Biochemist: The target is an archaeal DsrE/DsrF-like family protein.

Target sequence: MTNLLLVLSKDPYTTEIPNLVLDIGLNARTKKGSGVSLYLVEDGVTAARKSEFGNKLLDAKKKGIRILADDKAVQSRGLDGNLIPGVEIKEISALLDHIVEDNTKVAWF

Starting minibinder: SLKKAAKAALKEILKLIDKEDLEAAYKYVKKNVSKAEAKLIKPELKKKIREIVEDWRKGGKMTYKELKESLKLKQNVIFYMSVYFGDDDD

Predicted structure:
């Protein structure tokens, strides 16, 4: 079983890329049973706001996708306290650990 | 030999990555790299990624932005090869 790390840097309110990334993750999770993590960096952290798109992330989390967010990106955008429940806020070291793992495919959007 | 061809392709891919020209790197892979070569190239790119991460953690001179961009470019080429050639590892 191959783990998939999807790094998302794009805001879902200005581009369709976050919807595409979520579809990729859901497909990998439901069709292959892959361990899927969605790691939000830069403007991508806005995808996890309490919002209509955030509700899509809640549904994905129920299907077994881990949602992680860069601590600096969340803080600099003032998003503390306004994220959907269950987002794991992490320092860069967690991203680097995932990137160097064997058996983890990484795609960066 | 296969190993020699893979090494030459890796060198060219790294040059294109250094230019931050991801589209050119993808075109190069599509036109010039075989599935067998990609199987040798992907681990070498991953090794480069590990080296960059280790250097950063030991107090290397890259800024956070430079680190992310370097990792992004290399990871995306690895991912492209996996999709294009249809990796079969599960």
């Amino acid at each position: 079983m191959t783990n998939l790390l999807l790094v998302l840097s794009k805001d879902p309110y200005t581009t369709e890329i976050p919807n595409l990334v979520l579809d990729i993750g859901l497909n990998a999770r439901t069709k292959k049973g892959s361990g899927v993590s969605l790691y939000l960096v830069e403007d991508g952290v806005t995808a996890a706001r309490k919002s209509e798109f955030g509700n899509k992330l809640l549904d994905a989390k129920k299907k077994g996708i881990r949602i992680l967010a860069d601590d600096k990106a969340v803080q600099s955008r003032g998003l503390d306290g306004n994220l959907i429940p269950g987002v794991e806020i992490k320092e860069i070291s967690a991203l680097l650990d995932h990137i160097v793992e064997d058996n983890t495919k990484v795609a960066w959007f | 030999s296969l190993k020699k061809a893979a090494k030459a392709a890796l060198k060219e891919i790294l040059k294109l990555i250094d230019k931050e020209d991801l589209e050119a790197a993808y075109k190069y892979v599509k036109k010039n790299v075989s599935k067998a070569e990609a199987k040798l190239i992907k681990p070498e790119l991953k090794k480069k990624i590990r080296e960059i991460v280790e250097d950063w953690r030991k107090g290397g001179k890259m800024t956070y932005k430079e680190l992310k961009e370097s990792l992004k470019l290399k990871q995306n080429v690895i991912f492209y090869m996996s999709v294009y050639f249809g990796d079969d590892d599960d």

All structures and binding effects discussed here are computed rather than measured.

What does L71F/N76M/D89R do to the binder in the first round?

Structural biologist: Predicted binding is much weaker. In the starting binder, Leu71 on helix 4 grazes the target's Leu96, Ile99 and Trp108. Nearby Asn76 rests against Trp108 and hydrogen-bonds to its backbone, while the backbone of loop residue Asp89 bonds to target Thr2. The mutant cannot be placed reliably on the target, so the starting design remains the current lead.

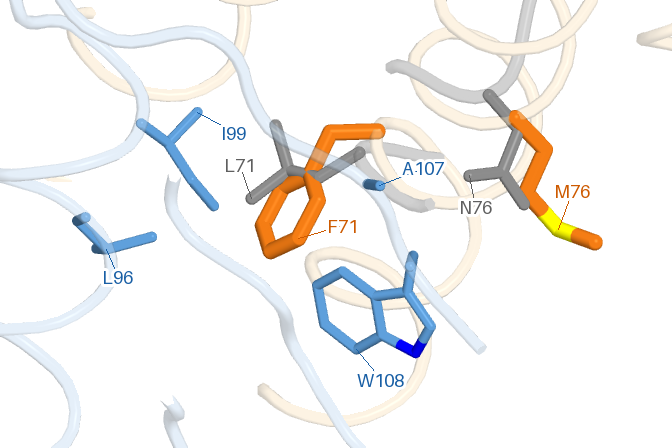
L71F and N76M near target Leu96, Ile99, Ala107 and Trp108, with old side chains gray, new ones orange and target residues blue. Here and below, any dashes link polar atoms that lie close in one sampled model; a bond that most other predictions lack is treated as absent in the text.

Biochemist: What about L71F alone?

Structural biologist: It scores below the current lead, again without a dependable binding geometry. Leucine's light contact with target Leu96, Ile99 and Trp108 might suggest room to grow, but a rigid aromatic ring probably fits that space poorly.

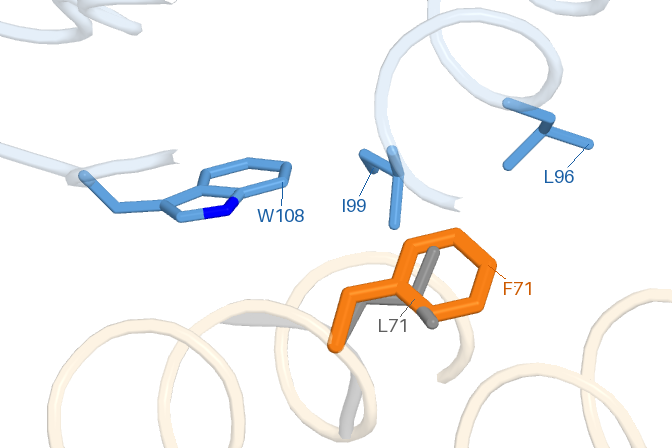
L71F beside target Leu96, Ile99 and Trp108.

Biochemist: How does V53H/Y64R/D90S fare?

Structural biologist: The calculation strongly disfavors it. Binder Val53 on helix 3 sits against target Leu96 and Val100, Tyr64 on helix 4 meets target Ile92 and hydrogen-bonds to Asp70, and terminal Asp90 hardly makes contact. Histidine and arginine may be too polar for those hydrophobic neighbors, but there is no reliable model of the mutant complex to check.

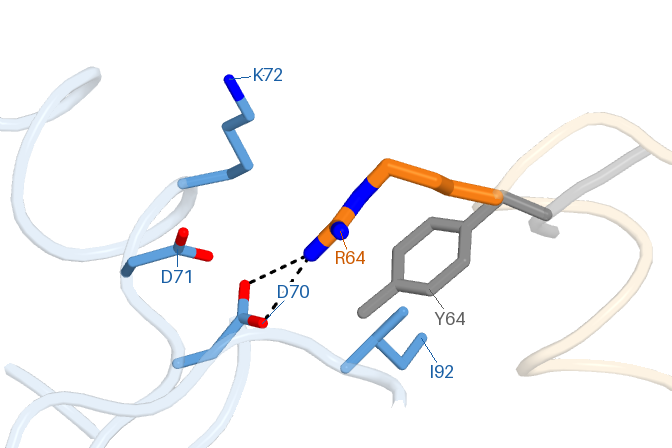
Y64R with target Asp70, Asp71, Lys72 and Ile92.

Biochemist: And K31E/R57K/Q75I?

Structural biologist: Predicted affinity increases greatly, and this becomes the current lead. On helix 4, Gln75 leans on target Val106, whereas Ile75 also reaches Ile99, Ala107 and Trp108. On helix 3, Lys57 keeps arginine's salt bridge to target Asp97 but gives up its hydrogen bonds to Ser93 and its contact with Leu96. Position 31 on helix 2 has no lasting target contact. Matching a hydrophobic side chain to a hydrophobic patch is the likeliest benefit, although the three mutations arrive together.

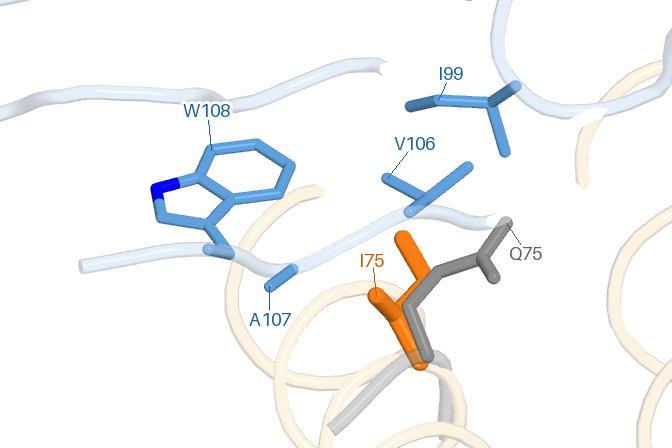
Q75I among target Ile99, Val106, Ala107 and Trp108.

Biochemist: What happens with F79L?

Structural biologist: It is predicted to destabilize the complex severely. Phe79 on binder helix 4 covers Val106 and Ala107 on a target strand, and with leucine no convincing arrangement emerges. Hydrophobicity alone seems insufficient here; the ring's broad, flat face may be what matters.

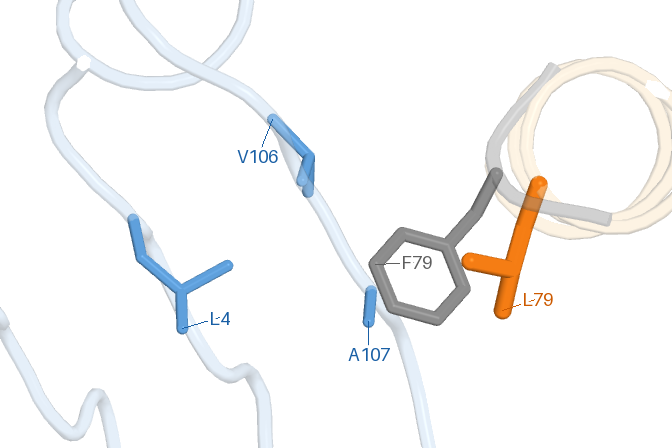
F79L near target Leu4, Val106 and Ala107.

Biochemist: And F79Q at the same position?

Structural biologist: That scores far below the current lead. Glutamine only skims target Val106 and Ala107. Binder Ile75 also loses its contact with Ala107, and Asn76 its hydrogen bond to the target's Trp108 backbone, suggesting that the ring helps seat this whole stretch of helix.

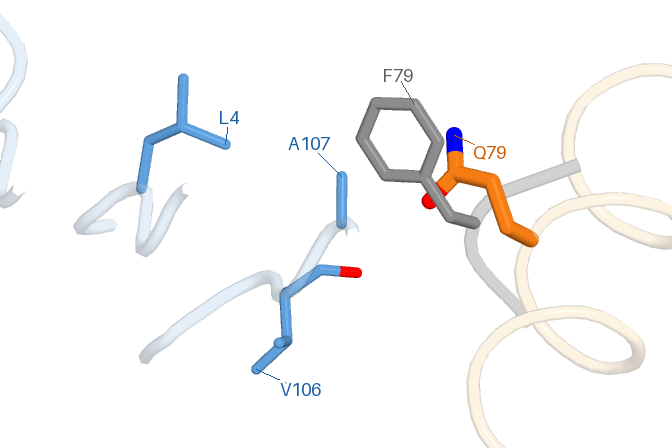
F79Q near target Leu4, Val106 and Ala107.

Biochemist: What does I49A/I75V/D89E give?

Structural biologist: Predicted affinity decreases sharply. Binder Val75 still meets target Val106 and Trp108 but no longer fits against Ile99 or Ala107. On helix 3, Ile49 brushes target Ile99 and Val100, while alanine brushes only Val100. Position 89 trades a faint contact with target Thr2 for one with Lys105. Reduced hydrophobic coverage plausibly outweighs a new hydrogen bond from binder Lys46 to the target's Thr104 backbone.

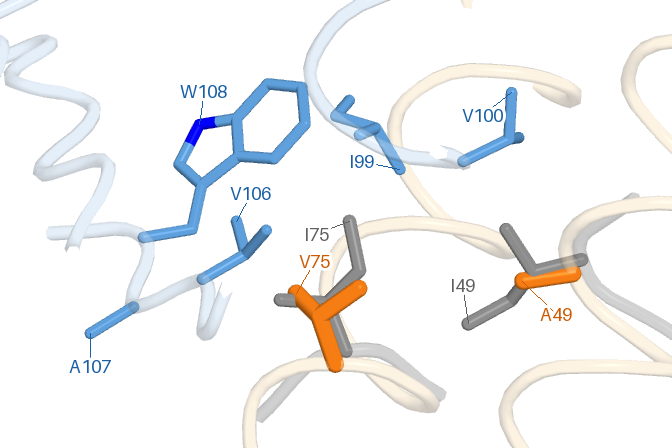
I75V and I49A with target Ile99, Val100, Val106, Ala107 and Trp108.

Biochemist: How about Y64T?

Structural biologist: Predicted binding is weaker. The binder's tyrosine lies against target Ile92, which the shorter threonine scarcely reaches. The salt bridge from binder Lys68 to target Glu42 also disappears, so the ring may support neighboring contacts too.

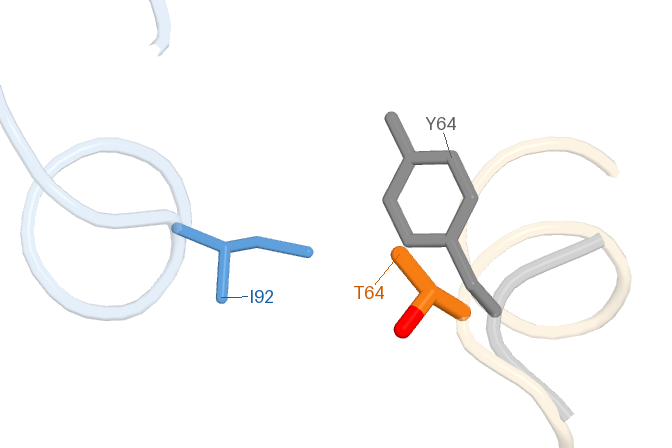
Y64T beside target Ile92.

Biochemist: What is the result for E51K?

Structural biologist: The calculation favors it, and it joins the current lead. Neither glutamate nor lysine at this helix 3 position keeps a contact with the target, so the contacts do not explain the gain. Longer-range attraction to the target's acidic Asp97, Glu101 and Asp102 is one possibility.

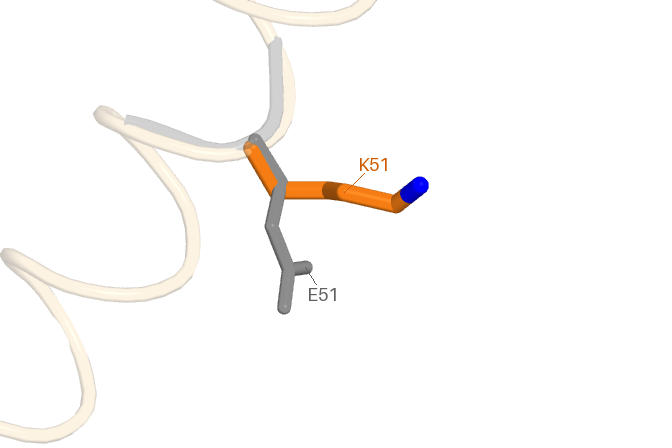
E51K, with no target residue close enough to draw.

Biochemist: And E20G?

Structural biologist: Predicted affinity is essentially unchanged, so the mutation is not kept. This binder loop position has no persistent target contact with either residue. Binder Phe79 loses a contact it makes with target Lys105 in the current lead, apparently at little cost.

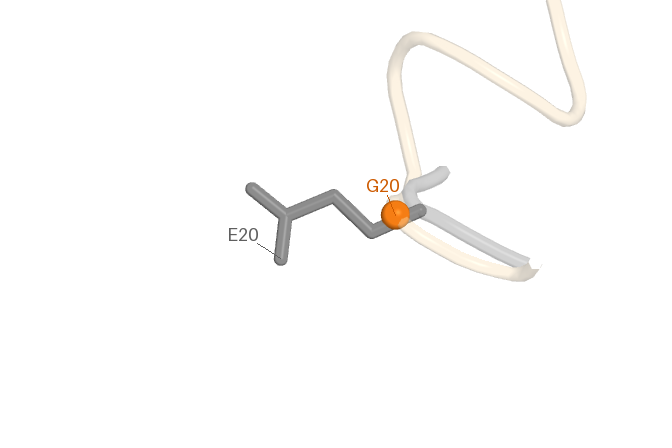
E20G, with no target residue near enough to show.

Biochemist: What comes of I49H/R50A/K72R?

Structural biologist: It is heavily disfavored by the calculation, and its placement on the target is uncertain. Binder Arg50 on helix 3 lies against target Val100, hydrogen-bonds to its backbone and forms a salt bridge with Asp102. Alanine's side chain can supply neither polar interaction. That is a plausible cause, but the round also puts a polar histidine near target Ile99 and Val100 and replaces binder Lys72, which rests on target Trp108.

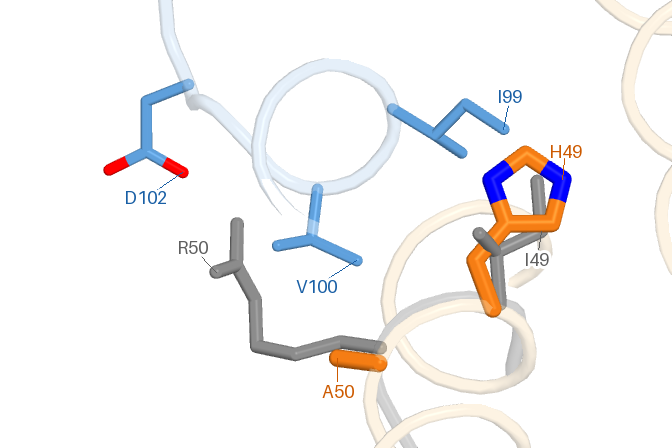
R50A and I49H with target Ile99, Val100 and Asp102.

Biochemist: How does W56F/S70A/S82D compare?

Structural biologist: It scores about level with the current lead, which stays. On helix 3, Phe56 preserves tryptophan's contacts with target Ile92 and Leu96 but not Ser93. On helix 4, position 70 has no steady contact either way, while Asp82 sits more closely against target Lys105 than serine does, and Phe79 loses that contact. A smaller aromatic at 56 seems tolerable, at least in this combination.

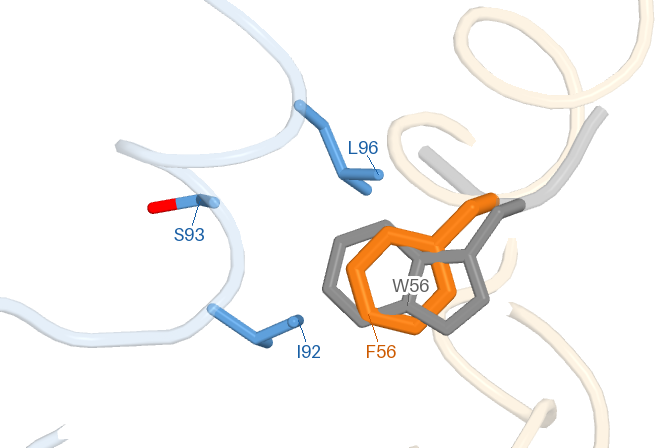
W56F beside target Ile92, Ser93 and Leu96.

Biochemist: What about K7E?

Structural biologist: Predicted binding stays about the same, and Lys7 is retained. Neither residue at this helix 1 position engages the target, which may be why reversing the charge matters so little.

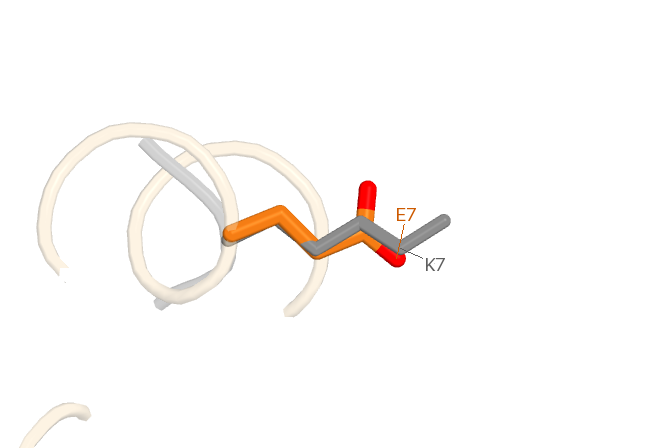
K7E, with no target residue within drawing distance.

Biochemist: And the round with I75D/F79L/D89R?

Structural biologist: Predicted binding is far weaker, with no trustworthy bound structure. In the current lead, Ile75 and Phe79 cover the target strand around Val106, and Asp89 hydrogen-bonds to target Thr2. Burying aspartate's charge in Ile75's hydrophobic site is probably costly, though F79L is already damaging by itself.

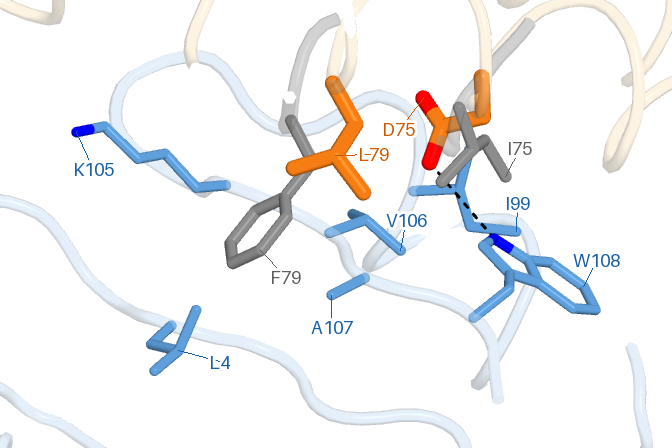
I75D and F79L with target Leu4, Ile99, Lys105, Val106, Ala107 and Trp108.

Biochemist: What does I75R do alone?

Structural biologist: It is predicted to destabilize the complex greatly, and the binder finds no well-defined position. Arginine is long and charged, probably a poor substitute for isoleucine among target Ile99, Val106, Ala107 and Trp108. This single mutation shows that the prediction is sensitive to position 75 itself.

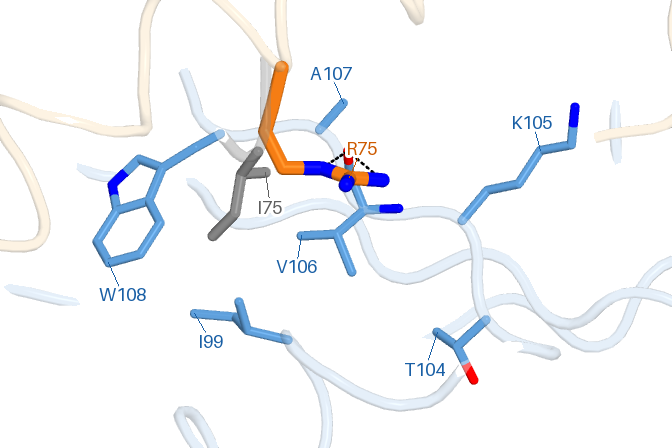
I75R with target Ile99, Thr104, Lys105, Val106, Ala107 and Trp108.

Biochemist: How does E23D/Y64E/I75A turn out?

Structural biologist: Predicted affinity decreases. In the current lead, Tyr64 touches target Val41, Glu42, Ile92 and Trp108 and hydrogen-bonds to Glu42. Glu64 keeps Ile92 and forms a salt bridge with the target's Lys72, but sits near the like charge of target Asp70. Binder Ala75 retains only target Val106, and position 23 on helix 2 stays out of the interface.

Elsewhere, binder Lys46 gains a hydrogen bond to the target's Glu101 backbone and Leu67 meets target Leu96, while binder Trp56, Lys68 and Phe79 lose some packing. Poorer coverage and charge repulsion may explain the decline. It is milder than in the round containing I75V, so size at 75 cannot explain everything.

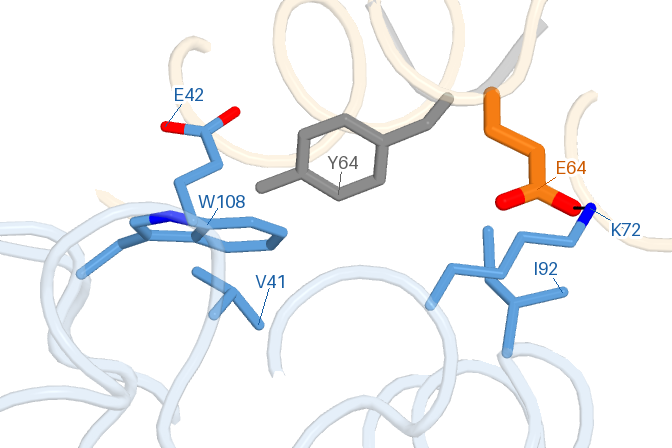
Y64E among target Val41, Glu42, Lys72, Ile92 and Trp108.

Biochemist: What happens with V53M/L71F/D89H?

Structural biologist: It scores far below the current lead, and its contacts cannot be assigned with confidence. Binder Val53 fits against target Leu96 and Val100, with Leu71 lightly touching Leu96 and Ile99. Enlarging both may crowd that target helix, consistent with L71F alone, and D89H may disturb the hydrogen bond to target Thr2.

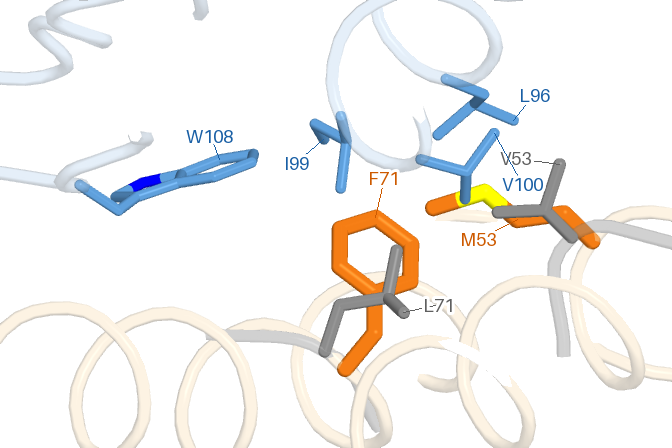
V53M and L71F with target Leu96, Ile99, Val100 and Trp108.

Biochemist: Which design is best overall?

Structural biologist: The one carrying K31E/E51K/R57K/Q75I. Its predicted binding is much stronger than the starting design's, and its interface is modelled with confidence.

Final sequence: SLKKAAKAALKEILKLIDKEDLEAAYKYVKENVSKAEAKLIKPELKKKIRKIVEDWKKGGKMTYKELKESLKLKINVIFYMSVYFGDDDD

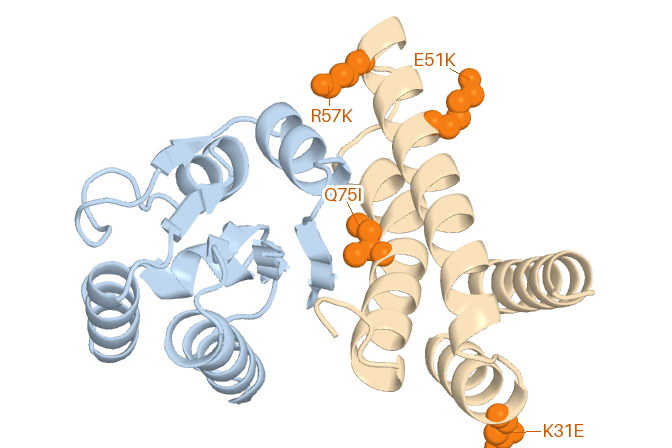
The whole final complex, with the target pale blue, the binder pale orange and the side chains changed by K31E/E51K/R57K/Q75I as orange spheres.

Biochemist: So what does this target want from a binder?

Structural biologist: The predictions favor close hydrophobic coverage, by binder helices 3 and 4, of the target helix from Ile92 to Val100 and the strand from Lys105 to Trp108. The clearest preferences are isoleucine at binder position 75, phenylalanine at 79 and tyrosine at 64. A compact valine at 53 and an aromatic at 56 complete that surface, though the evidence for them comes from combined mutations.

Around this core, the favored design keeps salt bridges from Arg50, Lys57 and Lys68 to target Asp102, Asp97 and Glu42, respectively. Its Lys72 lies against target Trp108, Asn76 bonds to that residue's backbone, and Asp89 bonds to target Thr2. Lysine is favored over glutamate at 51 despite having no steady contact.

The predictions argue against charge at 75, against replacing the rings at 64 and 79 with smaller or more polar side chains, and against phenylalanine at 71. Less directly, they also discourage trimming Ile75, enlarging Val53 or removing Arg50.